The target is an EthD domain-containing protein from Betaproteobacteria.

Target sequence: MIKLCMCVKRLPAISREAFLHYWRHHHAPLVAELREDLGIARYAQTVLLPDDAVQQGLAKSRGTLAYPFDGLGEVWWHSLAQMQAARSTPAAQAASRRLYEDERRFVNHAESYLWLAREDVIF

Starting nanobody, numbered sequentially along the chain: QVQLAESGGGLVQPGGSLRLSCSASGGTSGILVMGWYRQAPGKQRELVASILAENSGNTNYADSVKGRFTISRDNVEKRVYLEMNNLKPEDTAVYYCNAVNAAAVYWGQGTQVTVSS

Co-folded model of the target and the binder:
Amino acid sequence: MIKLCMCVKRLPAISREAFLHYWRHHHAPLVAELREDLGIARYAQTVLLPDDAVQQGLAKSRGTLAYPFDGLGEVWWHSLAQMQAARSTPAAQAASRRLYEDERRFVNHAESYLWLAREDVIF
Amino acid sequence: QVQLAESGGGLVQPGGSLRLSCSASGGTSGILVMGWYRQAPGKQRELVASILAENSGNTNYADSVKGRFTISRDNVEKRVYLEMNNLKPEDTAVYYCNAVNAAAVYWGQGTQVTVSS
Repeated sequence: MIKLCMCVKRLPAISREAFLHYWRHHHAPLVAELREDLGIARYAQTVLLPDDAVQQGLAKSRGTLAYPFDGLGEVWWHSLAQMQAARSTPAAQAASRRLYEDERRFVNHAESYLWLAREDVIF
Repeated sequence: QVQLAESGGGLVQPGGSLRLSCSASGGTSGILVMGWYRQAPGKQRELVASILAENSGNTNYADSVKGRFTISRDNVEKRVYLEMNNLKPEDTAVYYCNAVNAAAVYWGQGTQVTVSS
């Protein structure tokens, strides 16, 4: 499967509480509404557990950098060809604009990362 | 700081209608979205409907209420409404008004809706 990942950073004026609530309860339903127009097979939101001691201990265990984002958004298609075909319609283009305009209310795109990946499920 | 007050709950028979109202007061500038959530006994609170503060055309509904419930907003009086039609026993819950601004998430005290013959 093909996966689009966004490492999401919130707008600096928005608290983490307000960001998480909006993303889960107002943005996610919009993605679900637009699922068929965009040909989306799966959608997931992943958020950091709120325990700073756990996160610091985990990073220390492997000597990694601290995670600088507020969450990870993931969207799947069955194939690259299906993703490209789904994105070519007027309905898909309108749906993409609606998602982008909603994201501008709470997402800092300039500090976020967006990347397209192939997912190999090992087990 | 935003304060929310709900009204319009009550007892109604299946197939009946109710209109919930929520007034917002205090620091109401900068609200991003308002909505209605509900919580039945022993269940988690769930989104029913939401409406963006800047554009009344951008609404979301839970699948279980689509076509039966309508959310609307009165910007002059800083109110949000939930019109509930064709009510079912499954709609029985405490309904909470919700608002989100940049700083925080706010909740009303809740209003009981009971759908029973």

Nothing here is measured; all structures and effects on binding are computed.

Problem: The starting nanobody, our first reference, cannot be placed reliably on the target, so its contacts are unknown. Is predicted binding preserved with A102→V, A103→K and V105→E in CDR3?

Solution: No, it is reduced. This candidate has no reliable placement either, so contacts cannot explain why.

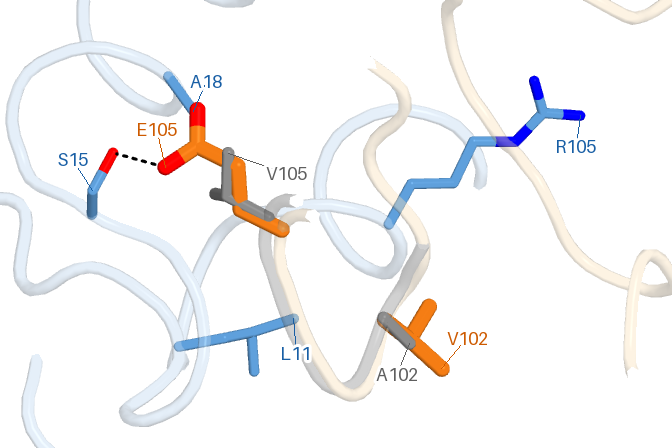
A102→V and V105→E near target L11, S15, A18 and R105, with the old binder laid onto the new pose (old side chains gray, new ones orange, target residues blue). Throughout, dashed lines are the polar contacts of just the one model drawn; the text counts only contacts that most of the models share.

Problem: Which direction does predicted affinity move with V33→I in CDR1 and T59→I in CDR2?

Solution: Downward. The binding mode remains unresolved, and neither mutation can be singled out.

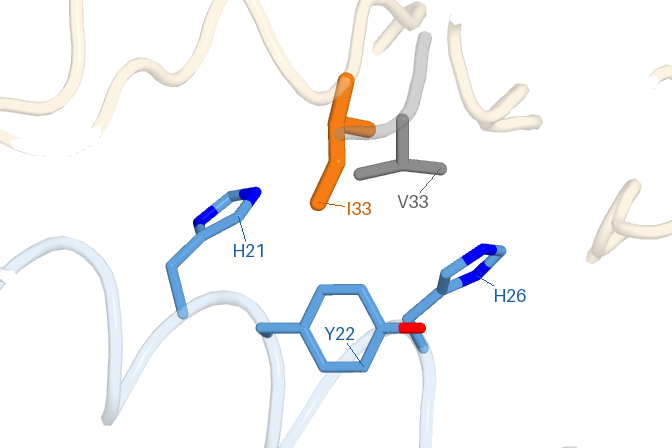
V33→I with target H21, Y22 and H26.

Problem: Would A104→G in CDR3 make modelled binding weaker or stronger?

Solution: Stronger, most likely, and this candidate becomes the reference. It now has a defined pose, with G104 grazing target S15, E17 and A18. Losing the methyl group may give the loop room or flexibility to settle there.

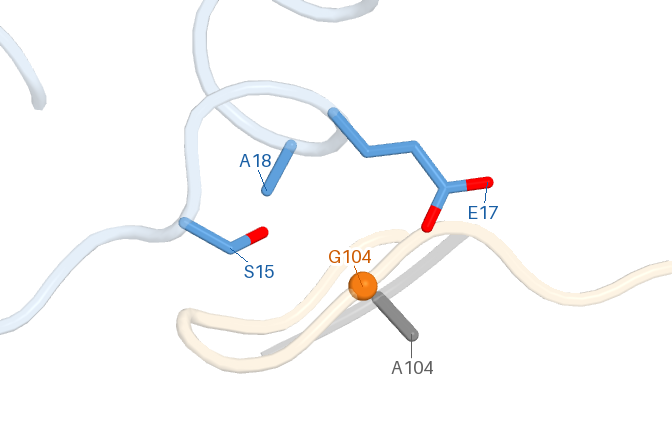
A104→G with target S15, E17 and A18.

Problem: Binder V100 rests against target A18 and H21, while G104 skims S15, E17 and A18. Is predicted binding enhanced by V100→T with G104→E?

Solution: No, it is greatly diminished, and the pose becomes uncertain. Threonine makes a packing side chain more polar, and glutamate might repel target E17; either could contribute.

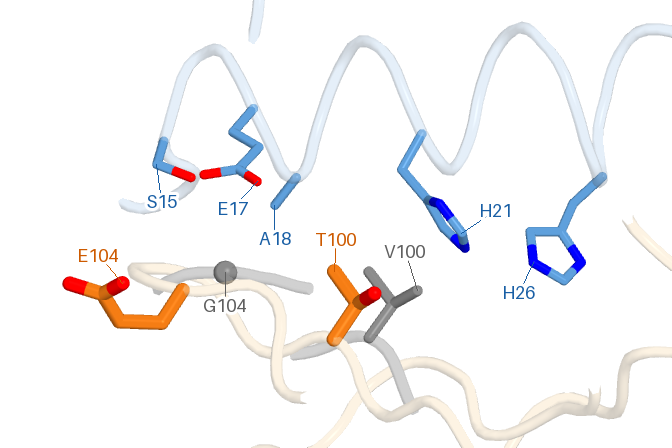
V100→T and G104→E with target S15, E17, A18 and H21.

Problem: Binder V33 lies against target Y22 and H26. Is binding expected to survive V33→T?

Solution: No, it falls sharply, leaving no dependable pose. Threonine is about the size of valine, so its hydroxyl may be poorly accommodated in this reference.

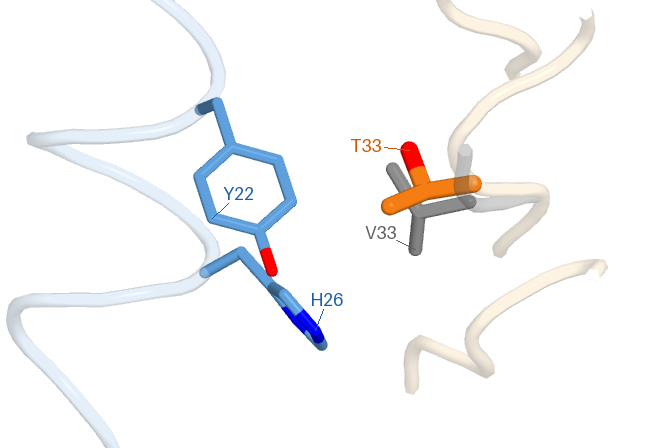
V33→T with target Y22 and H26.

Problem: In CDR3, V100 contacts target A18 and H21, N101 brushes target A18, and the A103 backbone hydrogen-bonds to target S15. Where does computed affinity go with V100→Q, N101→D and A103→H?

Solution: Steeply downward, with no clear placement. Larger or more polar side chains may disturb the loop's fit, though their effects cannot be separated.

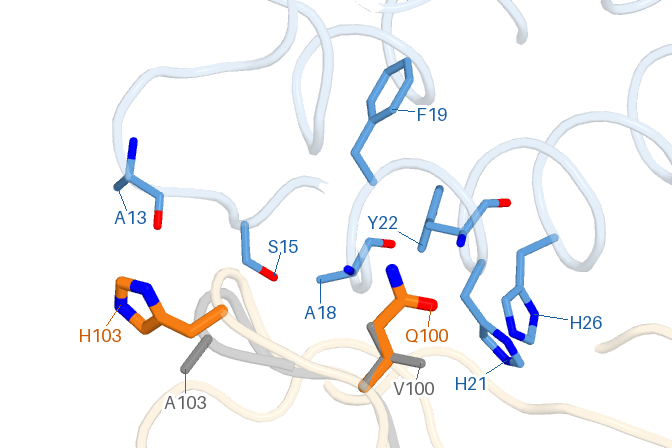
V100→Q and A103→H near target S15, A18 and H21, with the candidate laid onto the reference pose.

Problem: Binder S50 in CDR2 hydrogen-bonds to target H26, and V100 meets target A18 and H21. Would S50→T with V100→T bind more weakly or more strongly?

Solution: Far more weakly, the prediction says, and the pose is unresolved. Both mutations look conservative, but an added methyl could misalign the hydrogen bond, and a buried hydroxyl must shed water.

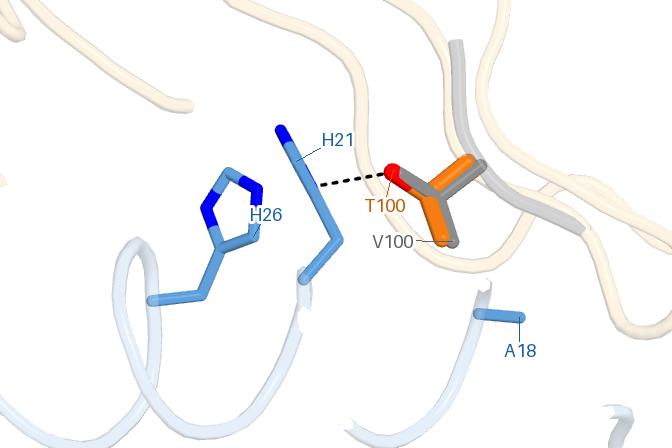
V100→T with target A18, H21 and H26.

Problem: Binder L52 in CDR2 leans on target Y22, while A102 touches target I14 and hydrogen-bonds through its backbone to S15. Do L52→W and A102→F enhance modelled binding?

Solution: No, they diminish it severely. No reliable pose emerges, perhaps because one or both aromatic side chains are too bulky.

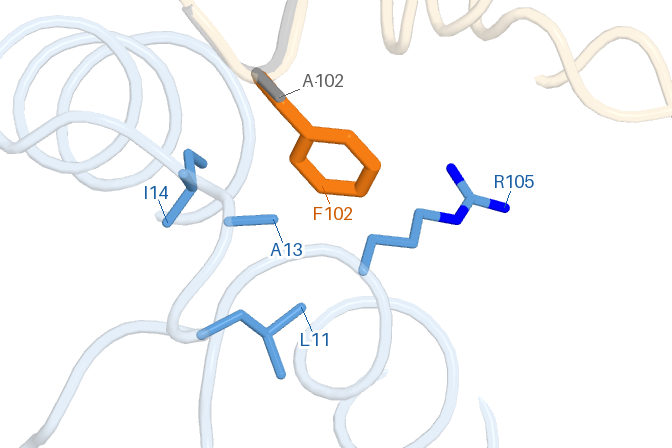
A102→F with target L11, A13, I14 and R105.

Problem: Binder L52 contacts target Y22, N58 in CDR2 has no lasting partner, and N98 in CDR3 hydrogen-bonds to target H21. Is predicted binding preserved with L52→G, N58→F and N98→Y?

Solution: Preserved and greatly improved, so all three join the reference. F58 spreads across target H26, P29, L30 and E33, Y98 lies against target H21, and G52 just reaches target H26. Binder L32 now meets target Y22, while binder W107 loses contact with H21. Covering a partly nonpolar helical surface with phenylalanine plausibly helps, but the gain belongs to the trio.

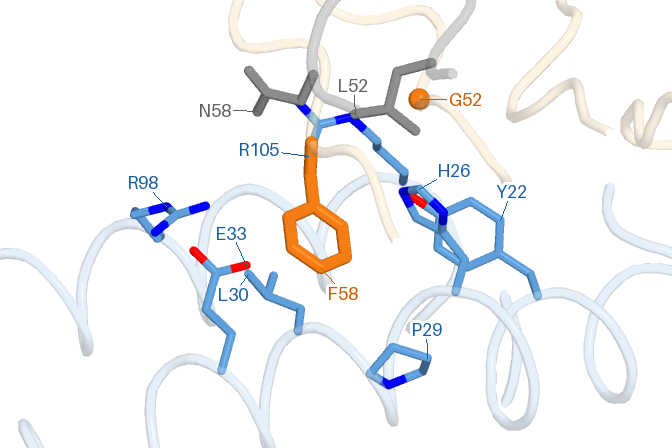
N58→F and L52→G with target Y22, H26, P29, L30 and E33.

Problem: Binder G52 grazes target H26, F58 covers that helical patch, and A102 meets target I14 and S15. Which way does predicted affinity move with G52→L, F58→D and A102→M?

Solution: Far downward, with no trustworthy pose. Putting a charge beside target P29 and L30 is a plausible cause, although added bulk at the other positions may matter.

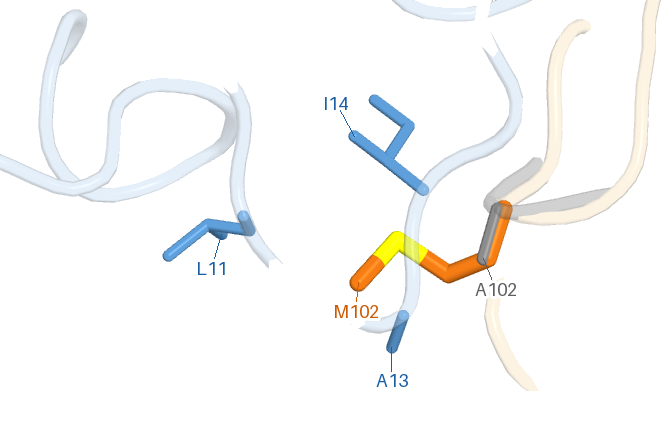
A102→M with target L11, A13 and I14.

Problem: Binder Y98 and V100 both press on target H21, and V100 also on A18. Would Y98→G with V100→T give weaker or stronger computed binding?

Solution: Much weaker, most likely. G98 makes no persistent contact, while T100 still touches target A18 and hydrogen-bonds to H21. The new bond apparently cannot replace the packing lost around that histidine.

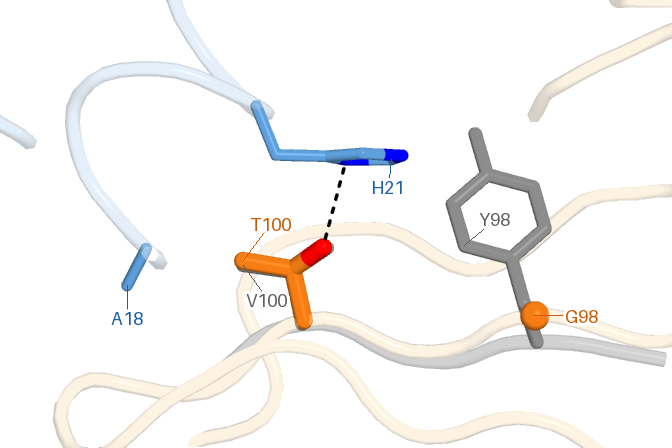
V100→T and Y98→G with target A18 and H21.

Problem: Binder S50 hydrogen-bonds to target H26. Does S50→A enhance predicted binding?

Solution: No, it is sharply diminished, and the placement becomes unreliable. Only a hydroxyl is removed, suggesting that its hydrogen bond helps hold this reference in position.

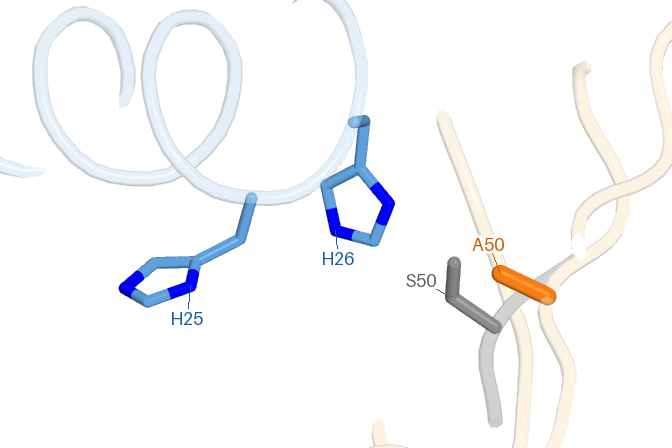
S50→A with target H25 and H26.

Problem: Binder A102 sits against target I14 and forms backbone hydrogen bonds with S15. Is modelled binding preserved with A102→V?

Solution: Yes, essentially preserved, and the reference keeps alanine. Valine makes the same contacts, probably because backbone bonds tolerate a modestly larger side chain.

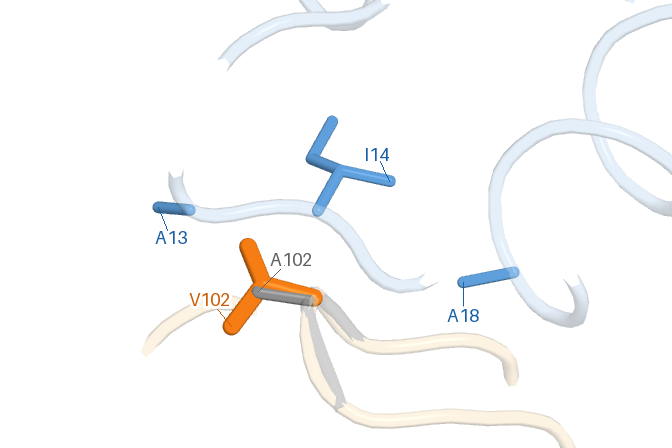
A102→V with target A13, I14 and A18.

Problem: Binder F58 covers target H26, P29, L30 and E33. Which direction does computed affinity take with F58→K?

Solution: Strongly downward, and no firm pose remains. Lysine could in principle pair with target E33, but this patch seems to need a broad nonpolar partner.

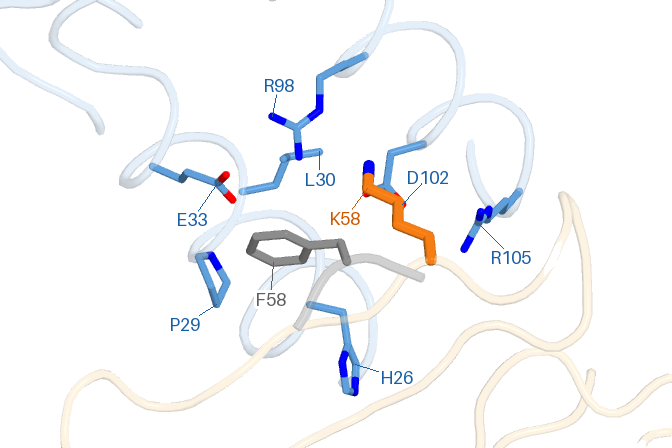
F58→K with target H26, P29, L30 and E33.

Problem: Binder V33 touches target Y22 and H26, E54 in CDR2 forms a salt bridge with target R105, and F58 covers its helical patch. Would V33→S, E54→K and F58→I weaken or strengthen predicted binding?

Solution: Weaken it greatly, most likely. S33 touches and hydrogen-bonds to target H26 but loses Y22, K54 has no stable partner, and I58 retains only target H26 and L30. Binder L47 gains contact with target H25, and S50 bonds to that residue's backbone. Reduced coverage and possible repulsion from target R105 may outweigh these gains.

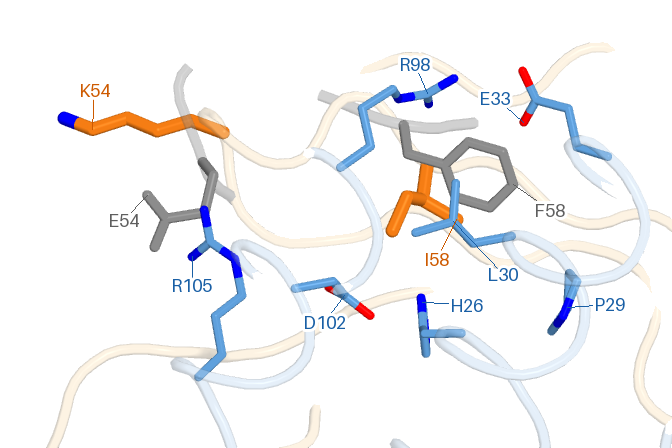
F58→I and E54→K with target H26, P29, L30, E33 and R105.

Problem: Binder V33 rests on target Y22 and H26, and N101 lightly touches target A18. Is predicted binding enhanced by V33→T with N101→M?

Solution: Yes, enhanced, and this candidate becomes the reference. T33 and M101 keep their predecessors' contacts. The binder's G104 backbone gains a hydrogen bond to target S15, while E54 loses its salt bridge to target R105. Since V33→T alone was very costly earlier, either M101 or the intervening mutations may compensate; the contacts do not settle which.

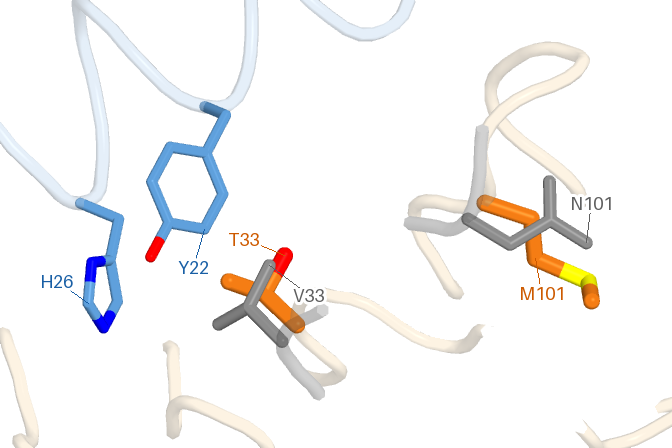
V33→T and N101→M with target Y22 and H26.

This last reference is the best design overall, with far better predicted binding than the start and a confidently modelled interface. It carries V33→T, L52→G, N58→F, N98→Y, N101→M and A104→G.

Final sequence: QVQLAESGGGLVQPGGSLRLSCSASGGTSGILTMGWYRQAPGKQRELVASIGAENSGFTNYADSVKGRFTISRDNVEKRVYLEMNNLKPEDTAVYYCYAVMAAGVYWGQGTQVTVSS

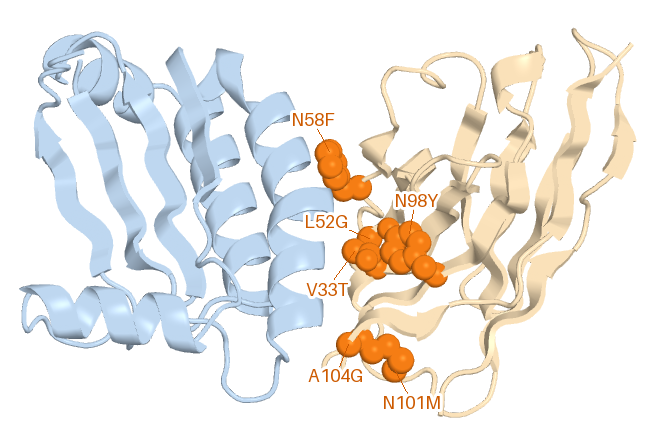
The final complex, with the target pale blue, the binder pale orange and side chains that differ from the start as orange spheres.

What, then, does this target want? The predictions favor broad packing over its helical surface: aromatic F58 on target H26, P29, L30 and E33, aromatic Y98 and nonpolar V100 around target H21, and L32 and T33 against target Y22. Position 33 takes valine or threonine depending on the surrounding sequence. Framework Y37, L47 and N60 add contacts with target H21, H25 and P29, respectively, and binder E54 rests against target R105.

They also favor compact residues at binder positions 102 to 104, whose backbone bonds to target S15, with alanine or valine at 102 and glycine at 104. Beside them, binder V105 holds target E17 and H21. Serine at 50 looks worth keeping, although its hydrogen bond is not among the final design's main contacts.

The clearest things to avoid are lysine at binder position 58 and alanine at 50. Polar residues at 100, bulk at 52 and charge reversal at 54 also accompany poorer predictions, but they are tried only alongside other mutations, so those cautions are less certain.